The target is a FecR protein domain-containing protein from Sphingomonadales.

Target sequence: MTRQEAQRQEEEEAALWVARHLDKAVDVTAFHQWLAGRDGRRELFDALWATCMDVAVTDALRAKDQAAAPPKAAPPRPVYRRVAFAAAAGLAALAAIWAWPELRFAVTPEQTFATSAGEVRSIALSDGTALFLNGNTRVRVKIGSGRREVQLAAGEALFDVRHDPQRPFTVVTDDARVTVLGTRFDLALNDARVDLEVERGLVRFASTSERQSAVLVPARHGAALINGRIGSPVALKDSAATEWRTGWLQAADMTLGDIVPRLQRWTDKDIIAEDPRLLRTRAAGRFRLSEPRILLESLGDLYGFSVEETGSAFILRKR

Starting minibinder: MSEEEKRLIAREEILLRLYFILFSAAERQKKKDKDDPENISLVKSLQKLTNMTEKEIIEIEKKL

Co-folded model of the target and the binder:
């Protein structure tokens, strides 16, 4: 167990004790035993408790303010019943004012960027954000006055997002929604998976199919969404998440079926396994994506398949 | 960057860390005792704290 994993486990245990105190379900003897079991636990619990209580108080104050009158700059004056039509018009105007940011975003111009196989492209957005597109990538970008939105329709991109608190930055795919404050992260659509790797900052990684299937992914961690479910963040090993920018892939625990979608970004030829069972072949190592035929032939030599190149495809055949 | 912006960023980083701790604790606890009524209540309390923390993060993002 790494030092980071142990620290997270201690933090999670402390959070459970905070929740138990709030539920009036605390076993006082067990709590004191837990506190005594390791140095630093009281400090950790007290810090979490103070932060949680501060959040709860802030939330309660905001709820009271919202219930009073939005906005508070001009409180509504009570009026007699015979002016109810004027009150109705005032409520409609308030609703329109509140809907205005959504309408303004809806009409914001959309920019489309795309890359071909083997093309890596750097793009500067109007907000100062940098995008780096891998091969066979398509993005649609809307940079509005109140928010920034990118649809990753296909492929893989590295996002180096400029911190802009007035305009949250969200990346949307068919299966995922990624919200950031100003982070550097990689997002890849690899067949049935959405792979996220965070270089700097924090990323909220959520499934579009389930509201409670969301995780925060910290710097130097990655997570994957598979079939609508997001796994726990996993610490990244020594390899850089953006090695594809130089034409390399680090495979620690991958199958051929995991490698092929990544390699497909580097060639116009379809990569076809004649027997789909070949795609379950496990491979590990560091691979040069910029040389697809050599990579496939090397894997074939190691794992027992041949590679036939036609005008339109690489065909993988079991020996 | 103003001193107010620095304070908001620092608070946001603390709240993002808290969000991660609360969310992870809730998900881990769901796996342990998913049919125990006391555990279900505990998970709901963690999720409630997580949601309040997320809301505060969003409000800070609007100011930043």
């Amino acid at each position: 167990m790494t030092r980071q994993e142990a620290q997270r486990q201690e933090e999670e245990e402390a959070a459970l004790w905070v929740a138990r105190h709030l539920d009036k379900a605390v076993d006082v003897t067990a709590f004191h035993q837990w506190l005594a079991g390791r140095d630093g636990r009281r400090e950790l619990f007290d810090a979490l408790w103070a932060t949680c209580m501060d959040v709860a108080v802030t939330d309660a104050l905001r709820a009271k303010d919202q219930a009073a009158a939005p906005p508070k700059a001009a409180p509504p004056r009570p009026v007699y019943r015979r002016v109810a039509f004027a009150a109705a018009a005032g409520l409609a105007a308030l609703a329109a004012i509140w809907a205005w940011p959504e309408l303004r975003f809806a009409v914001t111009p959309e920019q489309t960027f795309a890359t071909s196989a083997g093309e890596v492209r750097s793009i500067a957005l109007s907000d100062g954000t940098a995008l780096f597109l891998n091969g066979n990538t398509r993005v649609r970008v809307k940079i509005g006055s109140g928010r920034r939105e990118v649809q990753l329709a296909a492929g893989e991109a590295l996002f180096d997002v400029r911190h802009d608190p007035q305009r949250p930055f969200t990346v949307v795919t068919d299966d995922a929604r990624v919200t950031v404050l100003g982070t550097r992260f990689d997002l890849a659509l690899n067949d049935a998976r959405v792979d996220l790797e965070v270089e700097r900052g924090l990323v909220r990684f959520a499934s579009t199919s389930e509201r409670q299937s969301a995780v925060l992914v910290p710097a130097r961690h990655g997570a994957a969404l598979i079939n609508g479910r997001i796994g726990s963040p996993v610490a990244l090993k020594d390899s850089a998440a953006t090695e594809w920018r130089t034409g390399w892939l680090q495979a620690a625990d991958m199958t051929l079926g995991d490698i092929v979608p990544r390699l497909q970004r580097w060639t116009d030829k379809d990569i076809i396994a004649e027997d789909p069972r070949l795609l379950r072949t496990r491979a590990a190592g560091r691979f040069r994506l910029s040389e697809p035929r050599i990579l496939l032939e090397s894997l074939g030599d190691l794992y027992g398949f041949s590679v036939e190149e036609t005008g339109s495809a690489f065909i993988l055949r079991k020996r | 960057m103003s001193e107010e912006e620095k304070r908001l960023i620092a608070r946001e980083e603390i709240l993002l860390r808290l969000y991660f701790i609360l969310f992870s604790a809730a998900e881990r606890q769901k796996k342990k005792d998913k049919d125990d009524p006391e555990n279900i209540s505990l998970v709901k309390s963690l999720q409630k704290l997580t949601n309040m923390t997320e809301k505060e993060i969003i409000e800070i993002e609007k100011k930043l």

All structures and binding outcomes described here were computed, not measured.

## Design 1: Q47L

The starting minibinder served as the first template. Q47L replaced a glutamine in its second helix that had no lasting contact with the target. Adding this substitution was predicted to make binding much weaker.

The model could no longer place the binder reliably, so there were no new contacts to inspect. The original contacts did not explain why this position mattered.

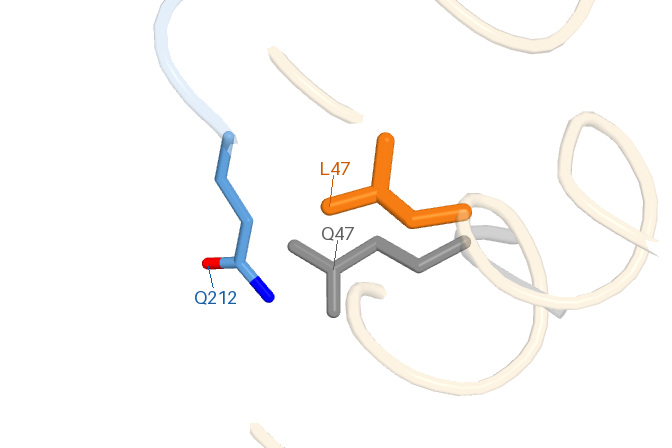
Q47L laid onto the template's pose near target Q212, with the old side chain in gray, the new one in orange and the target residue in blue. The close-ups each come from a single predicted structure, whose polar contacts are dashed; a bond that most other predictions lack is treated as absent in the text.

## Design 2: A25G

A25G removed the methyl group of an alanine in the binder's first helix, where it rested against target E12. With this substitution, the binder was expected to fall far short of the template.

No convincing bound arrangement emerged. Glycine offers no side chain for packing and tends to destabilize helices, and either effect could have contributed.

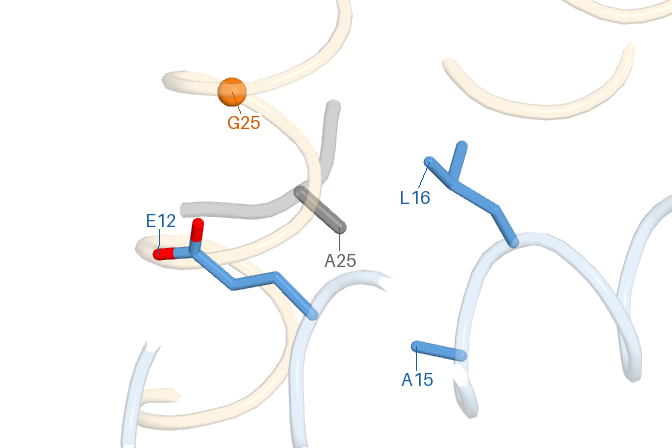
A25G laid onto the template's pose, with target E12, A15 and L16.

## Design 3: K55R

In the binder's second helix, K55 formed a salt bridge with target D59. K55R exchanged one positive side chain for another. In the predictions, this design outperformed the template, and it became the new one.

R55 kept the salt bridge while the binder shifted on the target. Arginine's broad guanidinium group offers more ways to meet a carboxylate than lysine's amine does, which may have allowed a better fit.

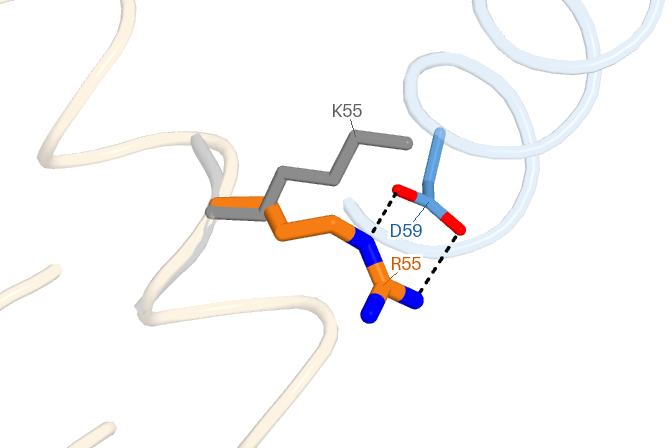
K55R beside target D59, with the previous binder laid onto the new pose.

## Design 4: T50M

T50M put a longer, greasier side chain at a second-helix position that made no consistent contact with the target. In the model, it appeared to leave the binder about as good at binding as before, so the template kept T50.

M50 did not engage the target either, but the pose moved. Binder R28 gained packing against target E12 and a salt bridge to target E13, while binder E38 paired with target R20. These extra contacts did not add up to a predicted advantage.

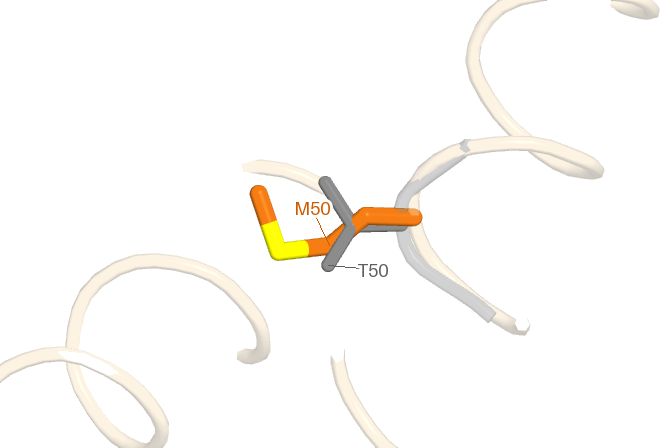
T50M with the template laid onto the new pose and no target residue near enough to draw.

## Design 5: S45T

Binder S45, in the second helix, hydrogen-bonded to target D23. S45T preserved its hydroxyl and added a methyl group. The modelled interaction benefited, and the template now carried both K55R and S45T.

T45 held on to the hydrogen bond and also nestled against target A19 and L22. Threonine probably suited this spot because it could serve an acidic side chain and its hydrophobic neighbors at once.

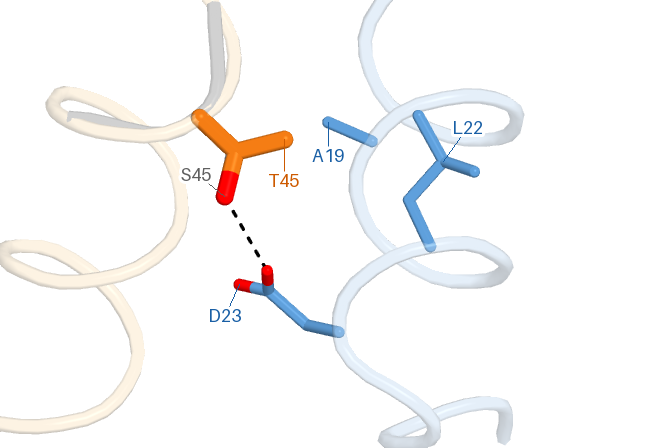
S45T with target A19, L22 and D23, the previous binder laid onto the new pose.

## Design 6: S41P

One helical turn earlier, binder S41 also hydrogen-bonded to target D23, and S41P replaced it with proline. This design was dropped, with predicted binding far worse than the template's.

The model found no dependable pose. Losing the hydroxyl that bonded to D23 was a plausible cause, and proline's constraints on the helix backbone may have added to the cost.

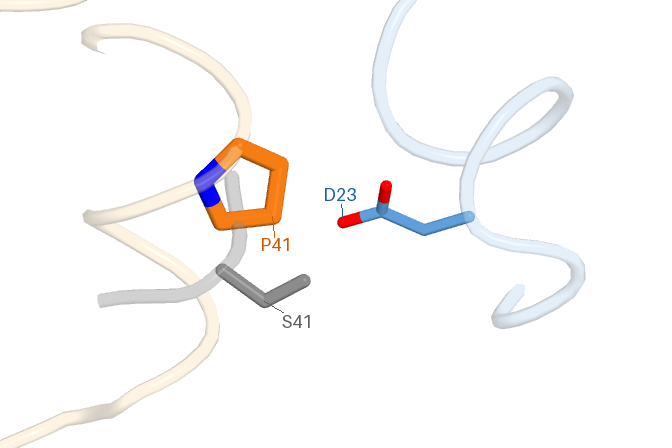
S41P laid onto the template's pose beside target D23.

## Design 7: I9K

I9K placed a positive charge in the binder's first helix, replacing an isoleucine with no persistent target contact. Adding it was predicted to weaken binding greatly.

The binder's placement became uncertain, although I9 had no direct interaction to lose. The isoleucine may instead have supported the binder's own structure.

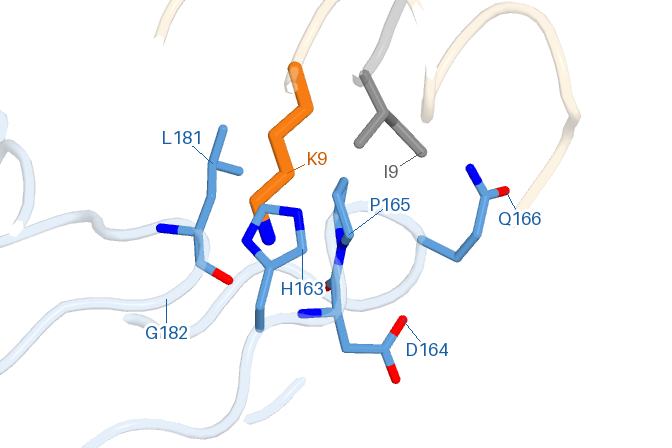
I9K laid onto the template's pose, with target H163, D164, P165, Q166, L181 and G182.

## Design 8: I21A

Binder I21 reached from the first helix to pack against target E11 and L48. I21A cut it back to a methyl group. With alanine there, the binder was expected to underperform the template, which stayed unchanged.

A21 still touched E11 but no longer reached L48. Elsewhere, binder A25, L46 and L49 lost their respective contacts with target E12, A15 and C52, although binder I57 picked up target L216. The bulk of I21 seemed to help seat both helices.

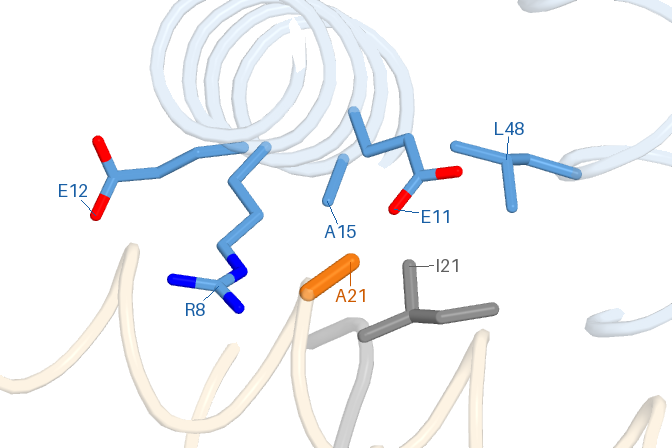
I21A among target R8, E11, E12, A15 and L48.

## Design 9: I9V

I9V shortened binder I9, which had no regular partner on the target, by a single carbon. The computed binding fell below the template's, and the substitution was left out.

V9 also made no lasting target contact, so the interface offered no explanation. The penalty was smaller than with lysine, perhaps because valine retained some of isoleucine's hydrophobic packing within the binder.

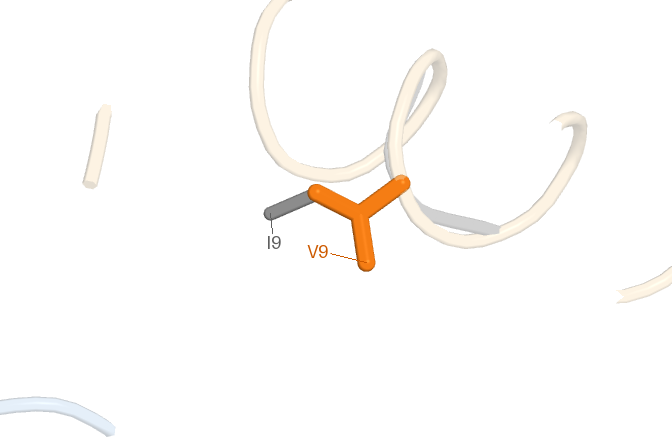
I9V with the template laid onto the new pose and no target residue within drawing distance.

## Design 10: L49F

L49, in the binder's second helix, lay against target L22 and C52. L49F introduced an aromatic ring at this hydrophobic contact. In the model, it appeared to leave the binder far worse at binding, and leucine stayed.

The resulting pose was too uncertain to interpret. A site that accommodated leucine may have lacked room for the larger, more rigid phenylalanine.

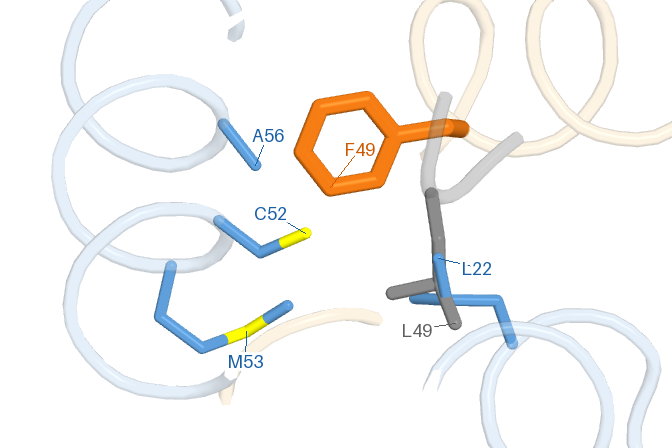
L49F with target L22, C52, M53 and A56.

## Design 11: S41L

S41L traded the binder serine that hydrogen-bonded to target D23 for a nonpolar leucine. The predicted interaction suffered badly, so the template retained S41.

As with proline, no reliable complex emerged. Leucine is comfortable in helices, so the two results together suggested a need for serine's small size or its hydrogen bond.

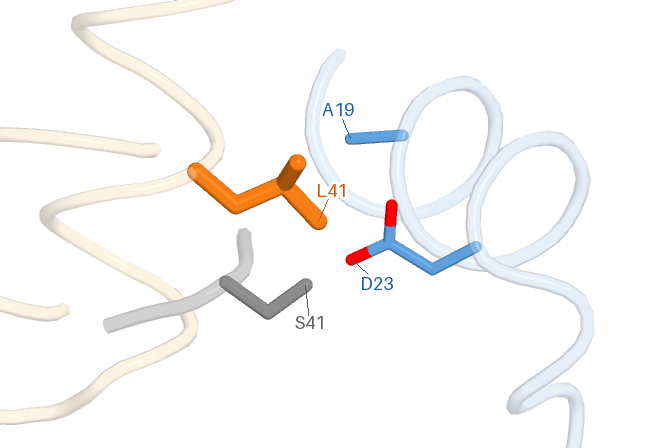
S41L laid onto the template's pose, with target A19 and D23.

## Design 12: I9T

I9T put a small, polar, branched residue in place of binder I9, which lay outside the contact surface. The design was set aside because it was predicted to bind much more weakly.

T9 found no stable target partner. The binder shifted, and its E56 lost both packing against target T58 and a potentially repulsive approach to target D59. These mixed changes did not clearly explain the result. Across lysine, valine and threonine, the pattern suggested that position 9 needed hydrophobic bulk, with polarity costing more than shortening alone.

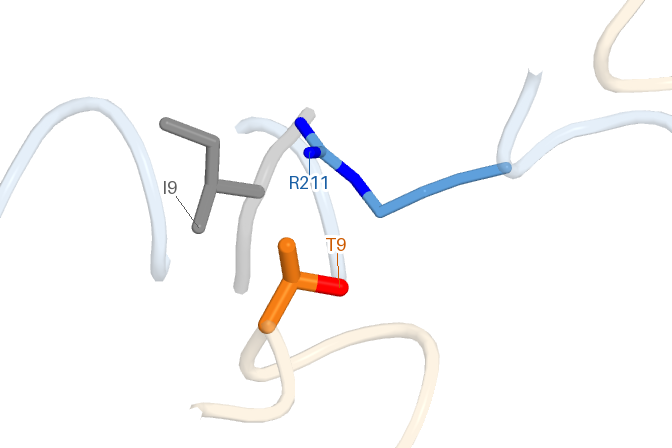
I9T near target R211, with the template laid onto the new pose.

## Design 13: E13F

E13F swapped an acidic residue in the binder's first helix, one without sustained target contact, for an aromatic one. Adding it was predicted to make binding far weaker, and it was not kept.

The model could not settle on a binding mode. The template's contacts gave no reason for this sensitivity.

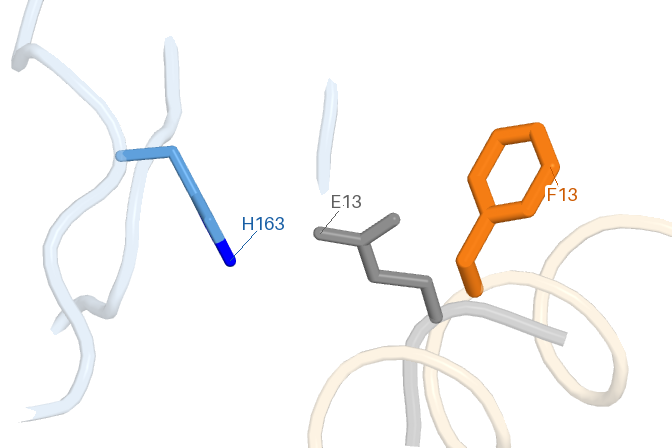
E13F laid onto the template's pose near target H163.

## Design 14: E59Y

Near the end of the binder's second helix, E59 leaned against target R62. With E59Y included, the binder was expected to track the template closely, so E59 remained.

Y59 packed against the same arginine. As the pose shifted, binder F20 gained contact with target T179, and binder E56 no longer sat close to the like charge of target D59. A negative charge at binder position 59 seemed dispensable, perhaps because tyrosine could supply similar packing.

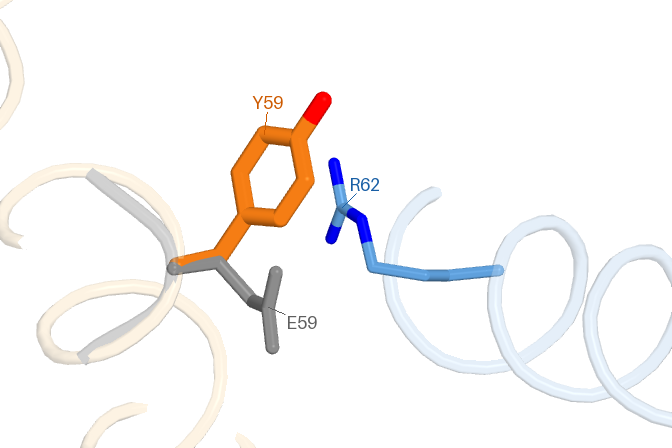
E59Y beside target R62, with the template laid onto the new pose.

## Design 15: F23W

F23W enlarged an aromatic side chain in the binder's first helix that had no consistent contact with the target. In predicted binding, this design trailed the template by a wide margin and was discarded.

It yielded no trustworthy pose, and the contacts left the cause open. The larger ring may have disturbed the binder's fold or its approach to the target.

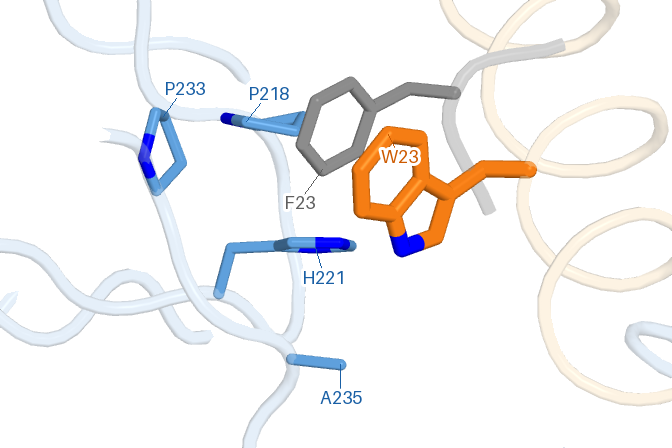
F23W laid onto the template's pose, with target P218, H221, P233 and A235.

## What the target wants from a binder

The best design carried K55R and S45T. It had a confidently modelled interface and was predicted to bind far better than the starting minibinder.

Final sequence: MSEEEKRLIAREEILLRLYFILFSAAERQKKKDKDDPENISLVKTLQKLTNMTEREIIEIEKKL

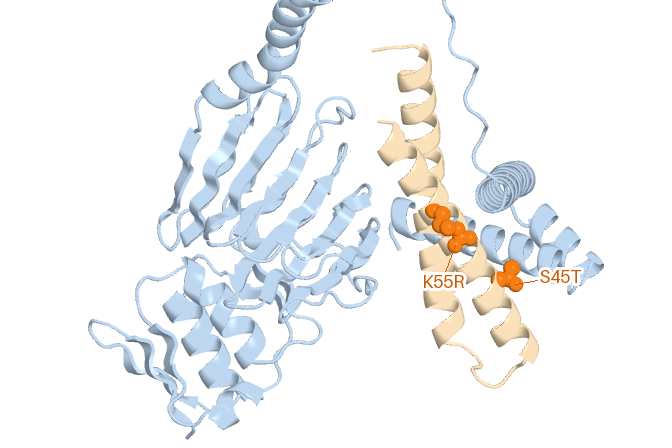
The whole final complex, with the target in pale blue, the binder in pale orange and the S45T and K55R side chains as orange spheres.

The predictions favored a closely fitted hydrophobic center. Binder I21 packed against target E11 and L48, and binder L49 against target L22 and C52. Shrinking the first or enlarging the second was costly. Binder L18, L42 and L46 added to this packing but were never varied.

Beside that center, the predictions favored small hydroxyl side chains facing target D23: serine at binder position 41 and threonine at 45, where it also reached target A19 and L22. Complementary charges lay farther out, with arginine preferred over lysine at binder position 55 opposite target D59. Untested salt bridges joined binder R11, R17, R28 and E56 to target D54, E11, E12 and R62, respectively. Binder position 59 accepted either glutamate or tyrosine.

The predictions argued against glycine at binder position 25, and against assuming that residues outside the interface were free to change. T50 tolerated methionine, but every substitution tried at binder I9, E13, F23 and Q47 weakened modelled binding. The favored substitutions were conservative ones that kept an existing polar interaction while offering the target a little more side chain.